Editing a minibinder against a CENP-V/GFA domain-containing protein

The binder covers a surface of strands, loops and a helix on its target, a CENP-V/GFA domain-containing protein from Alphaproteobacteria. Phenylalanines and leucines there lie among both acidic and basic side chains.

Target sequence: MNRTGNCLCGQVTFTAEALPRLQACHCSMCRKWVGGPFMAVPCTNAKFEGPVQRYASSEGFERGFCSVCGSSIFFHPIDSDLHGIPIGLFDDPSGLPFKAEFFIDQKPDCYAFADETRKMTGEEFDKKFRNG

Starting binder, a helical miniprotein of 93 residues: SGGMDPFVDLLEGDSPEERKVGRRMIADALQRLVDLGRAAPFLGLSKKERAEVRRRAKLFLALLKQYAETDHERYVAREAIKYIPKSEAADAQ

Backbone model:
Amino acid sequence: MNRTGNCLCGQVTFTAEALPRLQACHCSMCRKWVGGPFMAVPCTNAKFEGPVQRYASSEGFERGFCSVCGSSIFFHPIDSDLHGIPIGLFDDPSGLPFKAEFFIDQKPDCYAFADETRKMTGEEFDKKFRNG
Amino acid sequence: SGGMDPFVDLLEGDSPEERKVGRRMIADALQRLVDLGRAAPFLGLSKKERAEVRRRAKLFLALLKQYAETDHERYVAREAIKYIPKSEAADAQ
Repeated sequence: MNRTGNCLCGQVTFTAEALPRLQACHCSMCRKWVGGPFMAVPCTNAKFEGPVQRYASSEGFERGFCSVCGSSIFFHPIDSDLHGIPIGLFDDPSGLPFKAEFFIDQKPDCYAFADETRKMTGEEFDKKFRNG
Repeated sequence: SGGMDPFVDLLEGDSPEERKVGRRMIADALQRLVDLGRAAPFLGLSKKERAEVRRRAKLFLALLKQYAETDHERYVAREAIKYIPKSEAADAQ
């Protein structure tokens, strides 16, 4: 699905092919970065224009942000052409059902999503996919 | 996320589109890692860097062998085995 969007100040824009899924990461790094669970859409063929700055947040991963307004723009595993783009940046977020929550073991107990999702702890994810 | 690639979960996505993209992602990553490993002596990669390339290639090979559905995906796995020592490739099963 071809989608478009922009950062808070409008100077970063993107086009991308969105997969039909919204996912949330509850890990402490994501919560520090965006002020809550990182709710993002996996996208292929993402193209970004404007003042994007990149931060190597951990080995093999980077996070992009607008250098003017600070908006989080993407999460990107270096070995992949996929970008996780925050759902809040999309001009039209329809048709993106909420399907998965990662690092559920790190989620604070002060909130929960009502949606039925696949929930994984960091250990469960690593064991299942042997990623690491 | 603490060093984990959450997009590998697409391999078990609800839609065929998600699963296909997941498989393409790991096949492409594996192919790049094999290419990097073959070029490593000419690129000046350290012993530690070359070992990390092999470790990641082994992980993606195991995923691809488990999830492959197309002839291209299976071909990528077979080519990667030539780069990864047989004992390490067997451990990925």

All structures and effects on binding are computed rather than measured. Each step edits the parent sequence, meaning the best design so far, and is compared with it.

Step 1. From what the model says, Phe7→Met with Val21→Tyr likely diminishes binding greatly. In the parent sequence, Phe7 on helix 1 rests against target Pro42, Pro77, Leu82, His83 and Gly84, while Val21 on helix 2 meets target Leu19, Thr44 and Leu82. The variant cannot be placed reliably. Losing the ring or crowding the valine's site could each be responsible, and neither edit is kept.

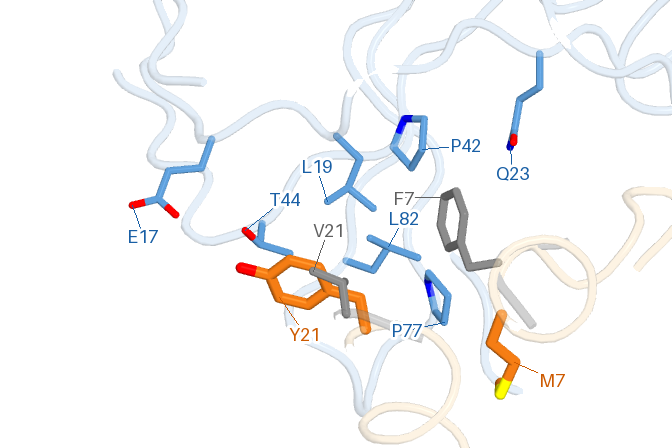
Phe7→Met and Val21→Tyr near target Leu19, Pro42, Thr44, Pro77 and Leu82, with old side chains gray, new ones orange and target residues blue. These views use one predicted model apiece and draw its polar contacts as dashes; some don't hold up in repeat predictions, and the text doesn't count them.

Step 2. The modeled complex suggests that Gly13→Ser loosens binding sharply. Gly13, in the binder loop after helix 1, only grazes target Arg21 and Arg118, yet with serine no dependable binding arrangement emerges. Such light contacts do not explain the loss. The parent sequence stands.

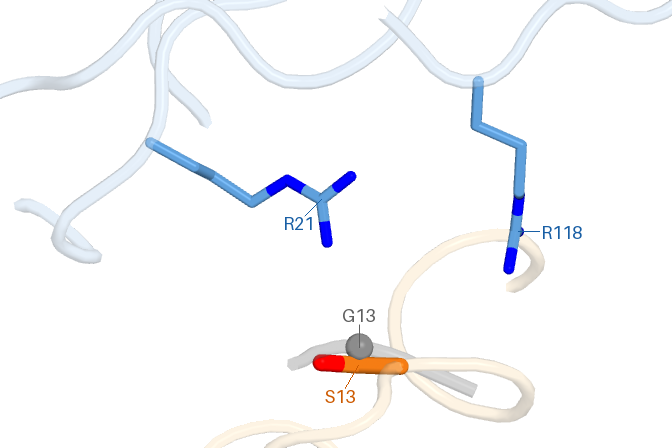
Gly13→Ser beside target Arg21 and Arg118.

Step 3. The variant with Phe7→Leu and Asp14→Gln is predicted to be a far weaker binder than the parent sequence. One edit shrinks the side chain lying against target Pro42, Pro77 and Leu82, and the other removes a loop charge next to target Lys99. The binder's position becomes uncertain, the two effects cannot be separated here, and both edits are dropped.

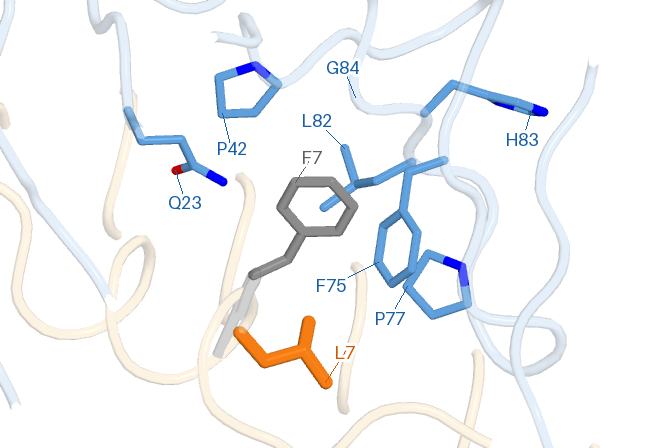
Phe7→Leu, laid onto the parent sequence's pose, among target Pro42, Phe75, Pro77 and Leu82.

Step 4. According to the model, Glu52→Ser likely enhances binding greatly. Glu52, on binder helix 3, holds a negative charge close to target Glu59, whereas serine forms a hydrogen bond with that residue. Replacing repulsion with attraction plausibly explains the gain. Binder Gly3 and Ala29 also reach target Arg130 and Asp79 respectively, although binder Asp28 now approaches the like charge of target Asp81. Ser52 is carried forward.

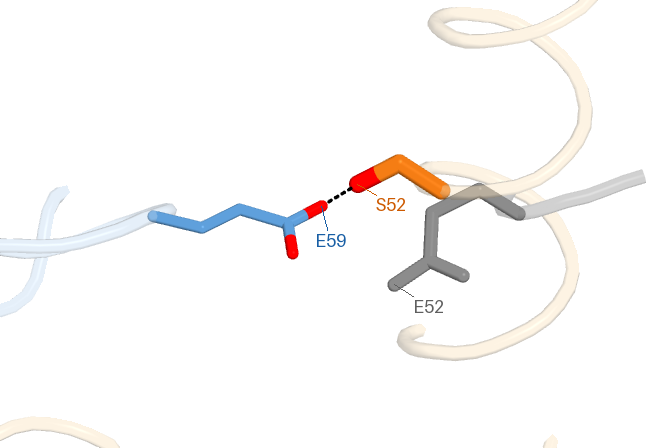
Glu52→Ser beside target Glu59.

Step 5. Modeling suggests that Gly13→Ser, made on the new parent sequence, loosens binding. Serine, like glycine, only brushes target Arg21. Elsewhere, binder Gly3 loses its backbone hydrogen bond to target Arg130, and binder Glu17 and Glu18 stop packing against target Leu19 and Arg21. The cost may therefore be indirect, arising from how the loop sits in this pose. Gly13 stays.

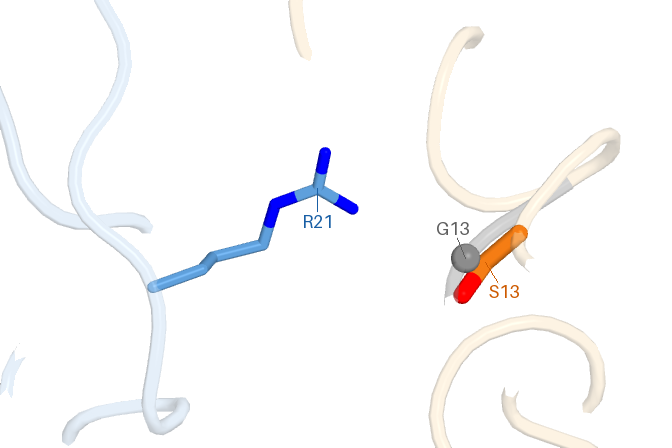
Gly13→Ser next to target Arg21.

Step 6. The Leu59→Ile variant is predicted to bind about as well as the parent sequence. Either residue, on helix 3, lies against target Arg130, so this contact seems indifferent to where the side chain branches. Leu59 is retained.

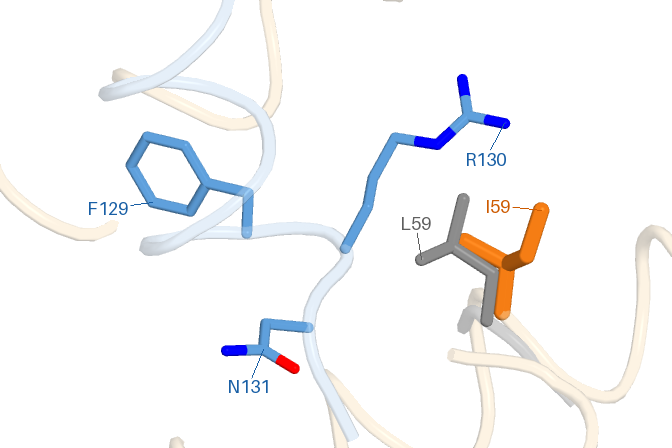
Leu59→Ile near target Phe129, Arg130 and Asn131.

Step 7. From what the model says, Phe7→Leu alone likely diminishes binding severely. Phenylalanine nestles against target Pro42, Pro77, Leu82, His83 and Gly84, while the leucine variant finds no convincing placement. Hydrophobicity alone appears insufficient, and the site probably needs the breadth of a flat ring. The edit is discarded.

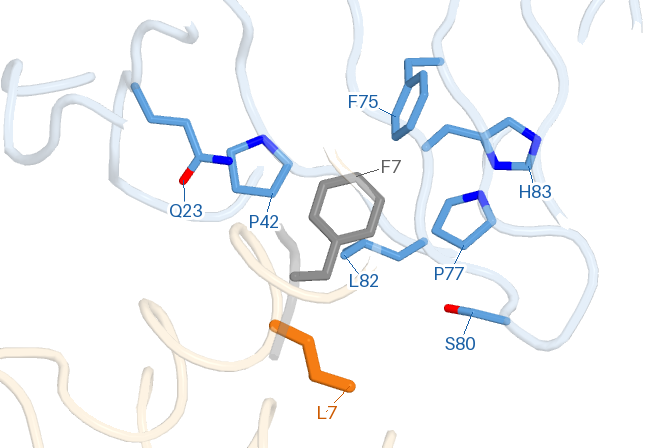
Phe7→Leu among target Pro42, Phe75, Pro77, Leu82 and His83.

Step 8. The modeled complex suggests that Ser15→Glu with Glu17→Phe leaves binding essentially unchanged. Binder loop position 15 trades a glancing contact with target Pro20 for one with target Lys99. On helix 2, Phe17 touches target Leu19 as the glutamate does, and binder Glu18 stops packing against target Arg21. The pair brings no net benefit and is not adopted.

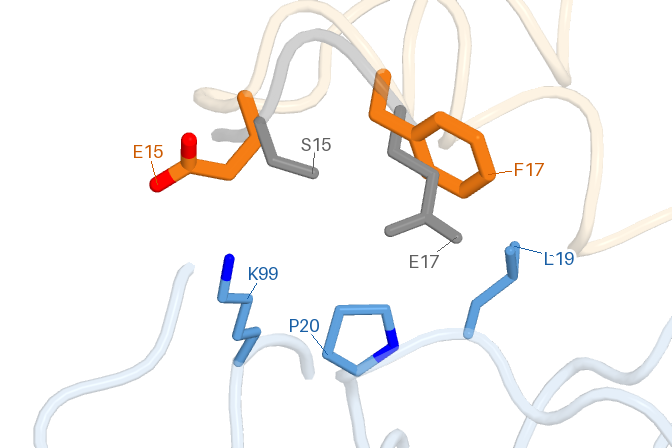
Ser15→Glu and Glu17→Phe near target Leu19, Pro20 and Lys99.

Step 9. The Glu12→Gln variant is computed to be a weaker binder than the parent sequence. Glu12, on helix 1, lies against target Lys128 and Phe129 and forms a salt bridge with the lysine. Glutamine instead hydrogen bonds to target Arg118, which apparently does not make up for the lost charge pair. Glu12 stays.

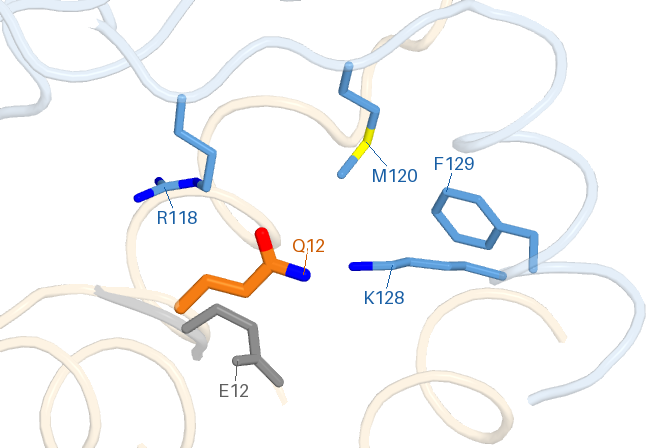
Glu12→Gln near target Arg118, Met120, Lys128 and Phe129.

Step 10. By the model's account, Phe7→Leu with Leu63→Tyr likely diminishes binding greatly. The parent sequence sets Phe7 against the patch around target Pro77 and Leu82, and Leu63 of helix 3 against target Phe129. The variant has no trustworthy pose. Since Phe7→Leu does this alone, the tyrosine evidently offers no rescue, though its own effect is unknown. Neither edit is kept.

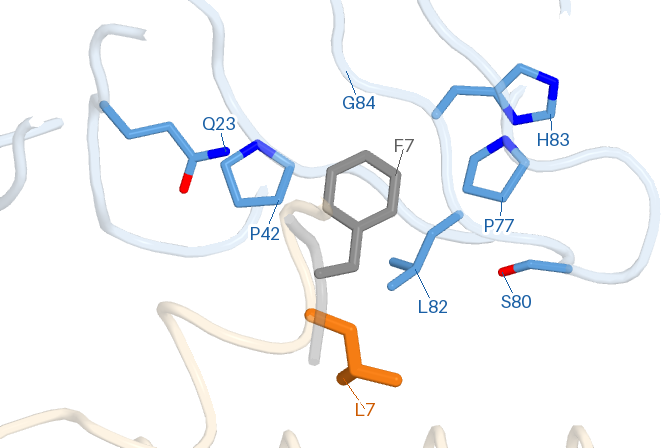
Phe7→Leu near target Pro42, Pro77, Leu82 and Gly84.

Step 11. Modeling suggests that Pro6→Glu loosens binding drastically. Pro6, early in helix 1, sits against target Phe75 and Phe102, and with glutamate the binder cannot be positioned with confidence. Burying a carboxylate among these rings is probably costly. The edit is rejected.

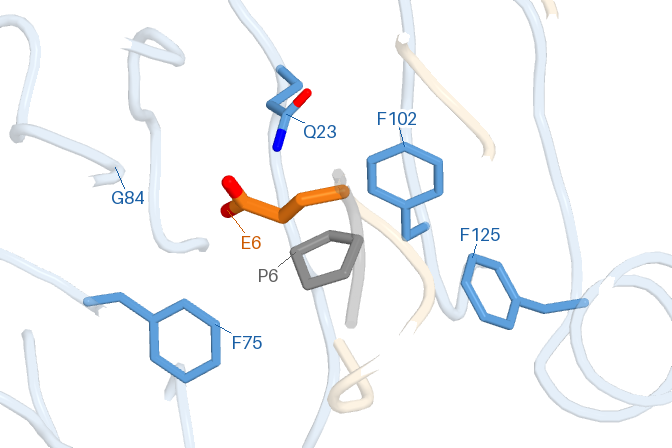
Pro6→Glu, laid onto the parent sequence's pose, near target Gln23, Phe75, Phe102 and Phe125.

Step 12. The Pro6→Tyr variant is expected to bind much like the parent sequence. Tyrosine keeps the contact with target Phe102, gives up target Phe75, and adds packing and hydrogen bonds with target Gln23 and Ala40. Losses nearby may offset these gains, as binder Met4 leaves target Phe103 and Phe125 for Phe61 and binder Gly3 loses its hydrogen bond. Pro6 remains.

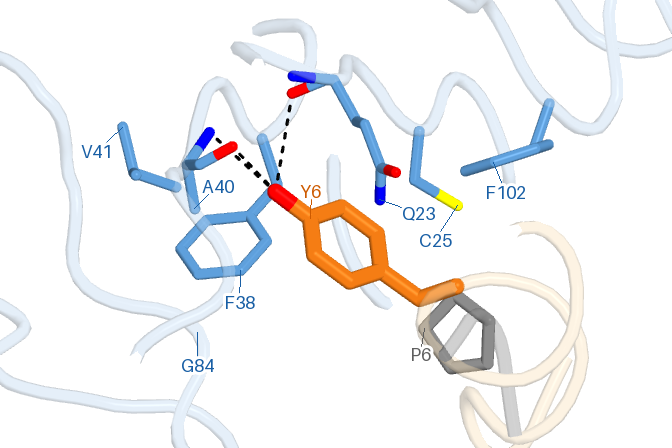
Pro6→Tyr near target Gln23, Ala40 and Phe102.

Step 13. From what the model says, Met4→Arg likely diminishes binding by a wide margin. Met4, on helix 1, lies against target Phe103, Phe125 and Asp126, but arginine makes no lasting contact. The binder shifts, and its Glu12 and Val21 lose their packing with target Lys128 and Leu82. A charged group seems poorly suited to this largely aromatic patch, and Met4 stays.

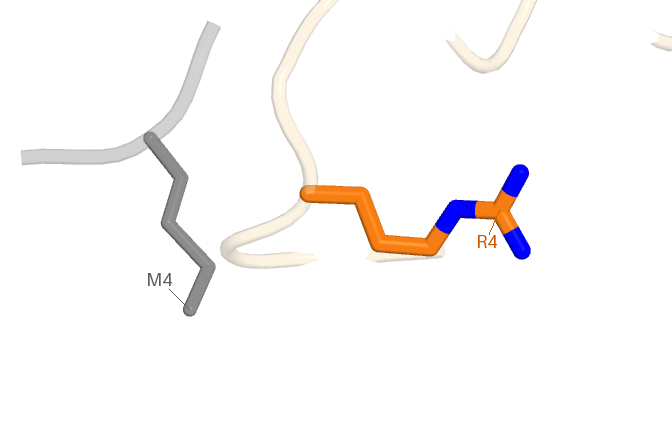
Met4→Arg, with the parent binder laid onto the variant's pose and no target residue close enough to draw.

Step 14. The modeled complex suggests that Met25→Leu tightens binding greatly. On helix 2, methionine touches target Ser80 and Leu82, whereas leucine touches target Thr44 and Leu82. The binder settles into a different position: its Met4 moves from target Phe103 and Phe125 to Phe61 and Phe129, and its Asp5 reaches target Phe102. The shorter, branched side chain may let the helices seat better. Leu25 is carried forward.

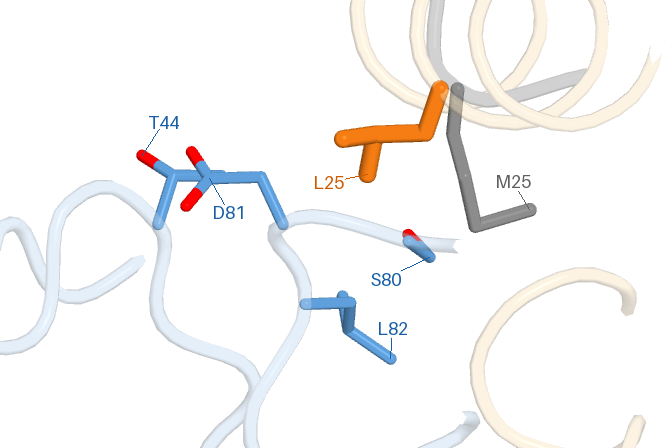
Met25→Leu near target Thr44, Ser80, Asp81 and Leu82.

Step 15. The variant with Asp5→Ala and Gly13→Ser is predicted to be a stronger binder than the parent sequence. Ala5, on helix 1, keeps the aspartate's contacts with target Phe102 and Phe125 without placing a charge against them. Ser13 now hydrogen bonds to target Arg21, which glycine only skims. The shifted pose may suit serine better than those of steps 2 and 5, or alanine may supply the whole gain. Neither edit is isolated here, and both are carried forward.

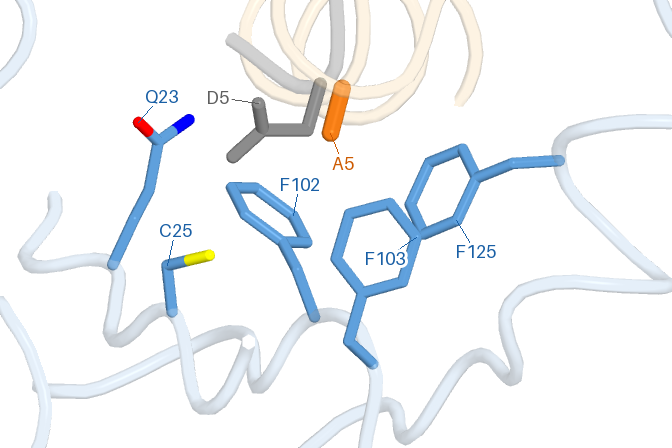
Asp5→Ala near target Phe102, Phe103 and Phe125.

Step 16. According to the model, Pro6→Leu likely has little effect on binding. Proline now rests on target Phe102, while leucine reaches target Gln23, Phe75, Leu82 and Gly84. Helix 1 gains other contacts too, but binder Leu25 and Ala29 lose target Asp81 and Ser80, perhaps cancelling the benefit. The edit is not kept.

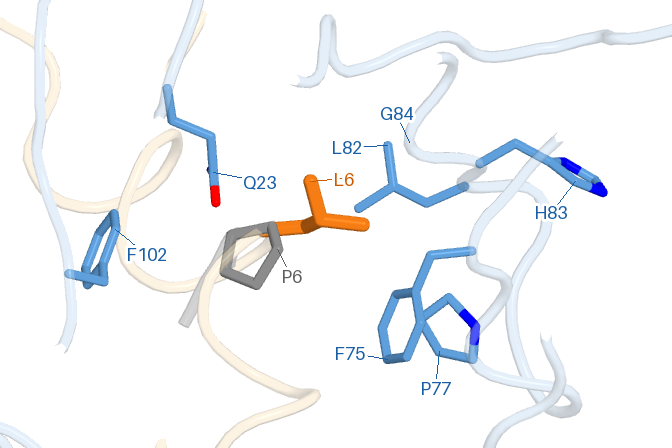
Pro6→Leu among target Gln23, Phe75, Leu82, Gly84 and Phe102.

Step 17. The modeled complex suggests that Pro6→Met with Glu79→Gln does not appreciably change binding. Methionine exchanges the proline's contact with target Phe102 for target Phe75, Pro77, Leu82 and Gly84, and binder Ser1 leaves target Phe129. Binder position 79, on helix 4, has no persistent contact in either form. Position 6 again seems to tolerate a larger uncharged residue without profiting from it. The parent sequence stands.

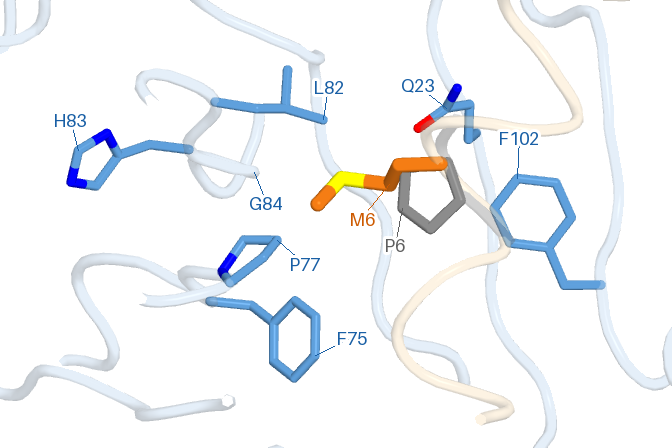
Pro6→Met among target Phe75, Pro77, Leu82, Gly84 and Phe102.

The best design overall comes from step 15. It carries Asp5→Ala, Gly13→Ser, Met25→Leu and Glu52→Ser, and is predicted to bind far better than the start, with a confidently modeled interface.

Final sequence: SGGMAPFVDLLESDSPEERKVGRRLIADALQRLVDLGRAAPFLGLSKKERASVRRRAKLFLALLKQYAETDHERYVAREAIKYIPKSEAADAQ

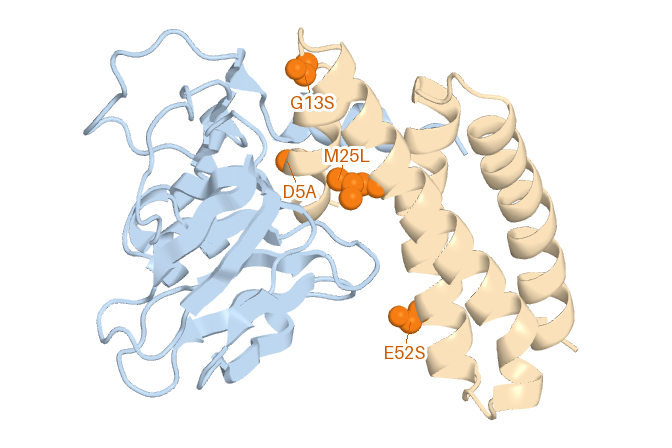
The whole final complex, with the target pale blue, the binder pale orange and side chains that differ from the start as orange spheres.

Against this target, the predictions favor a nonpolar face on binder helix 1, with phenylalanine at position 7 against target Pro77 and Leu82, and methionine at position 4 against target Phe61 and Phe129. Binder position 6 accepts proline, tyrosine, leucine or methionine. On helix 2, leucine is preferred to methionine at position 25, beside target Thr44 and Leu82. Binder Ala5 and Ser13 are supported only as a pair, with Leu25 already present.

Around this core, the predictions favor complementary polar groups: glutamate at binder position 12 for target Arg118 and Lys128, and a small hydrogen bond donor at position 52 for target Glu59. The final model also pairs binder Asp9 and Glu18 with target Arg21, and binder Arg55 and Arg56 with target Glu59 and Asp79, though no step edits these positions. The predictions argue against replacing the ring at binder position 7, placing arginine at 4 or glutamate at 6, neutralizing position 12, or pointing an acid at target Glu59.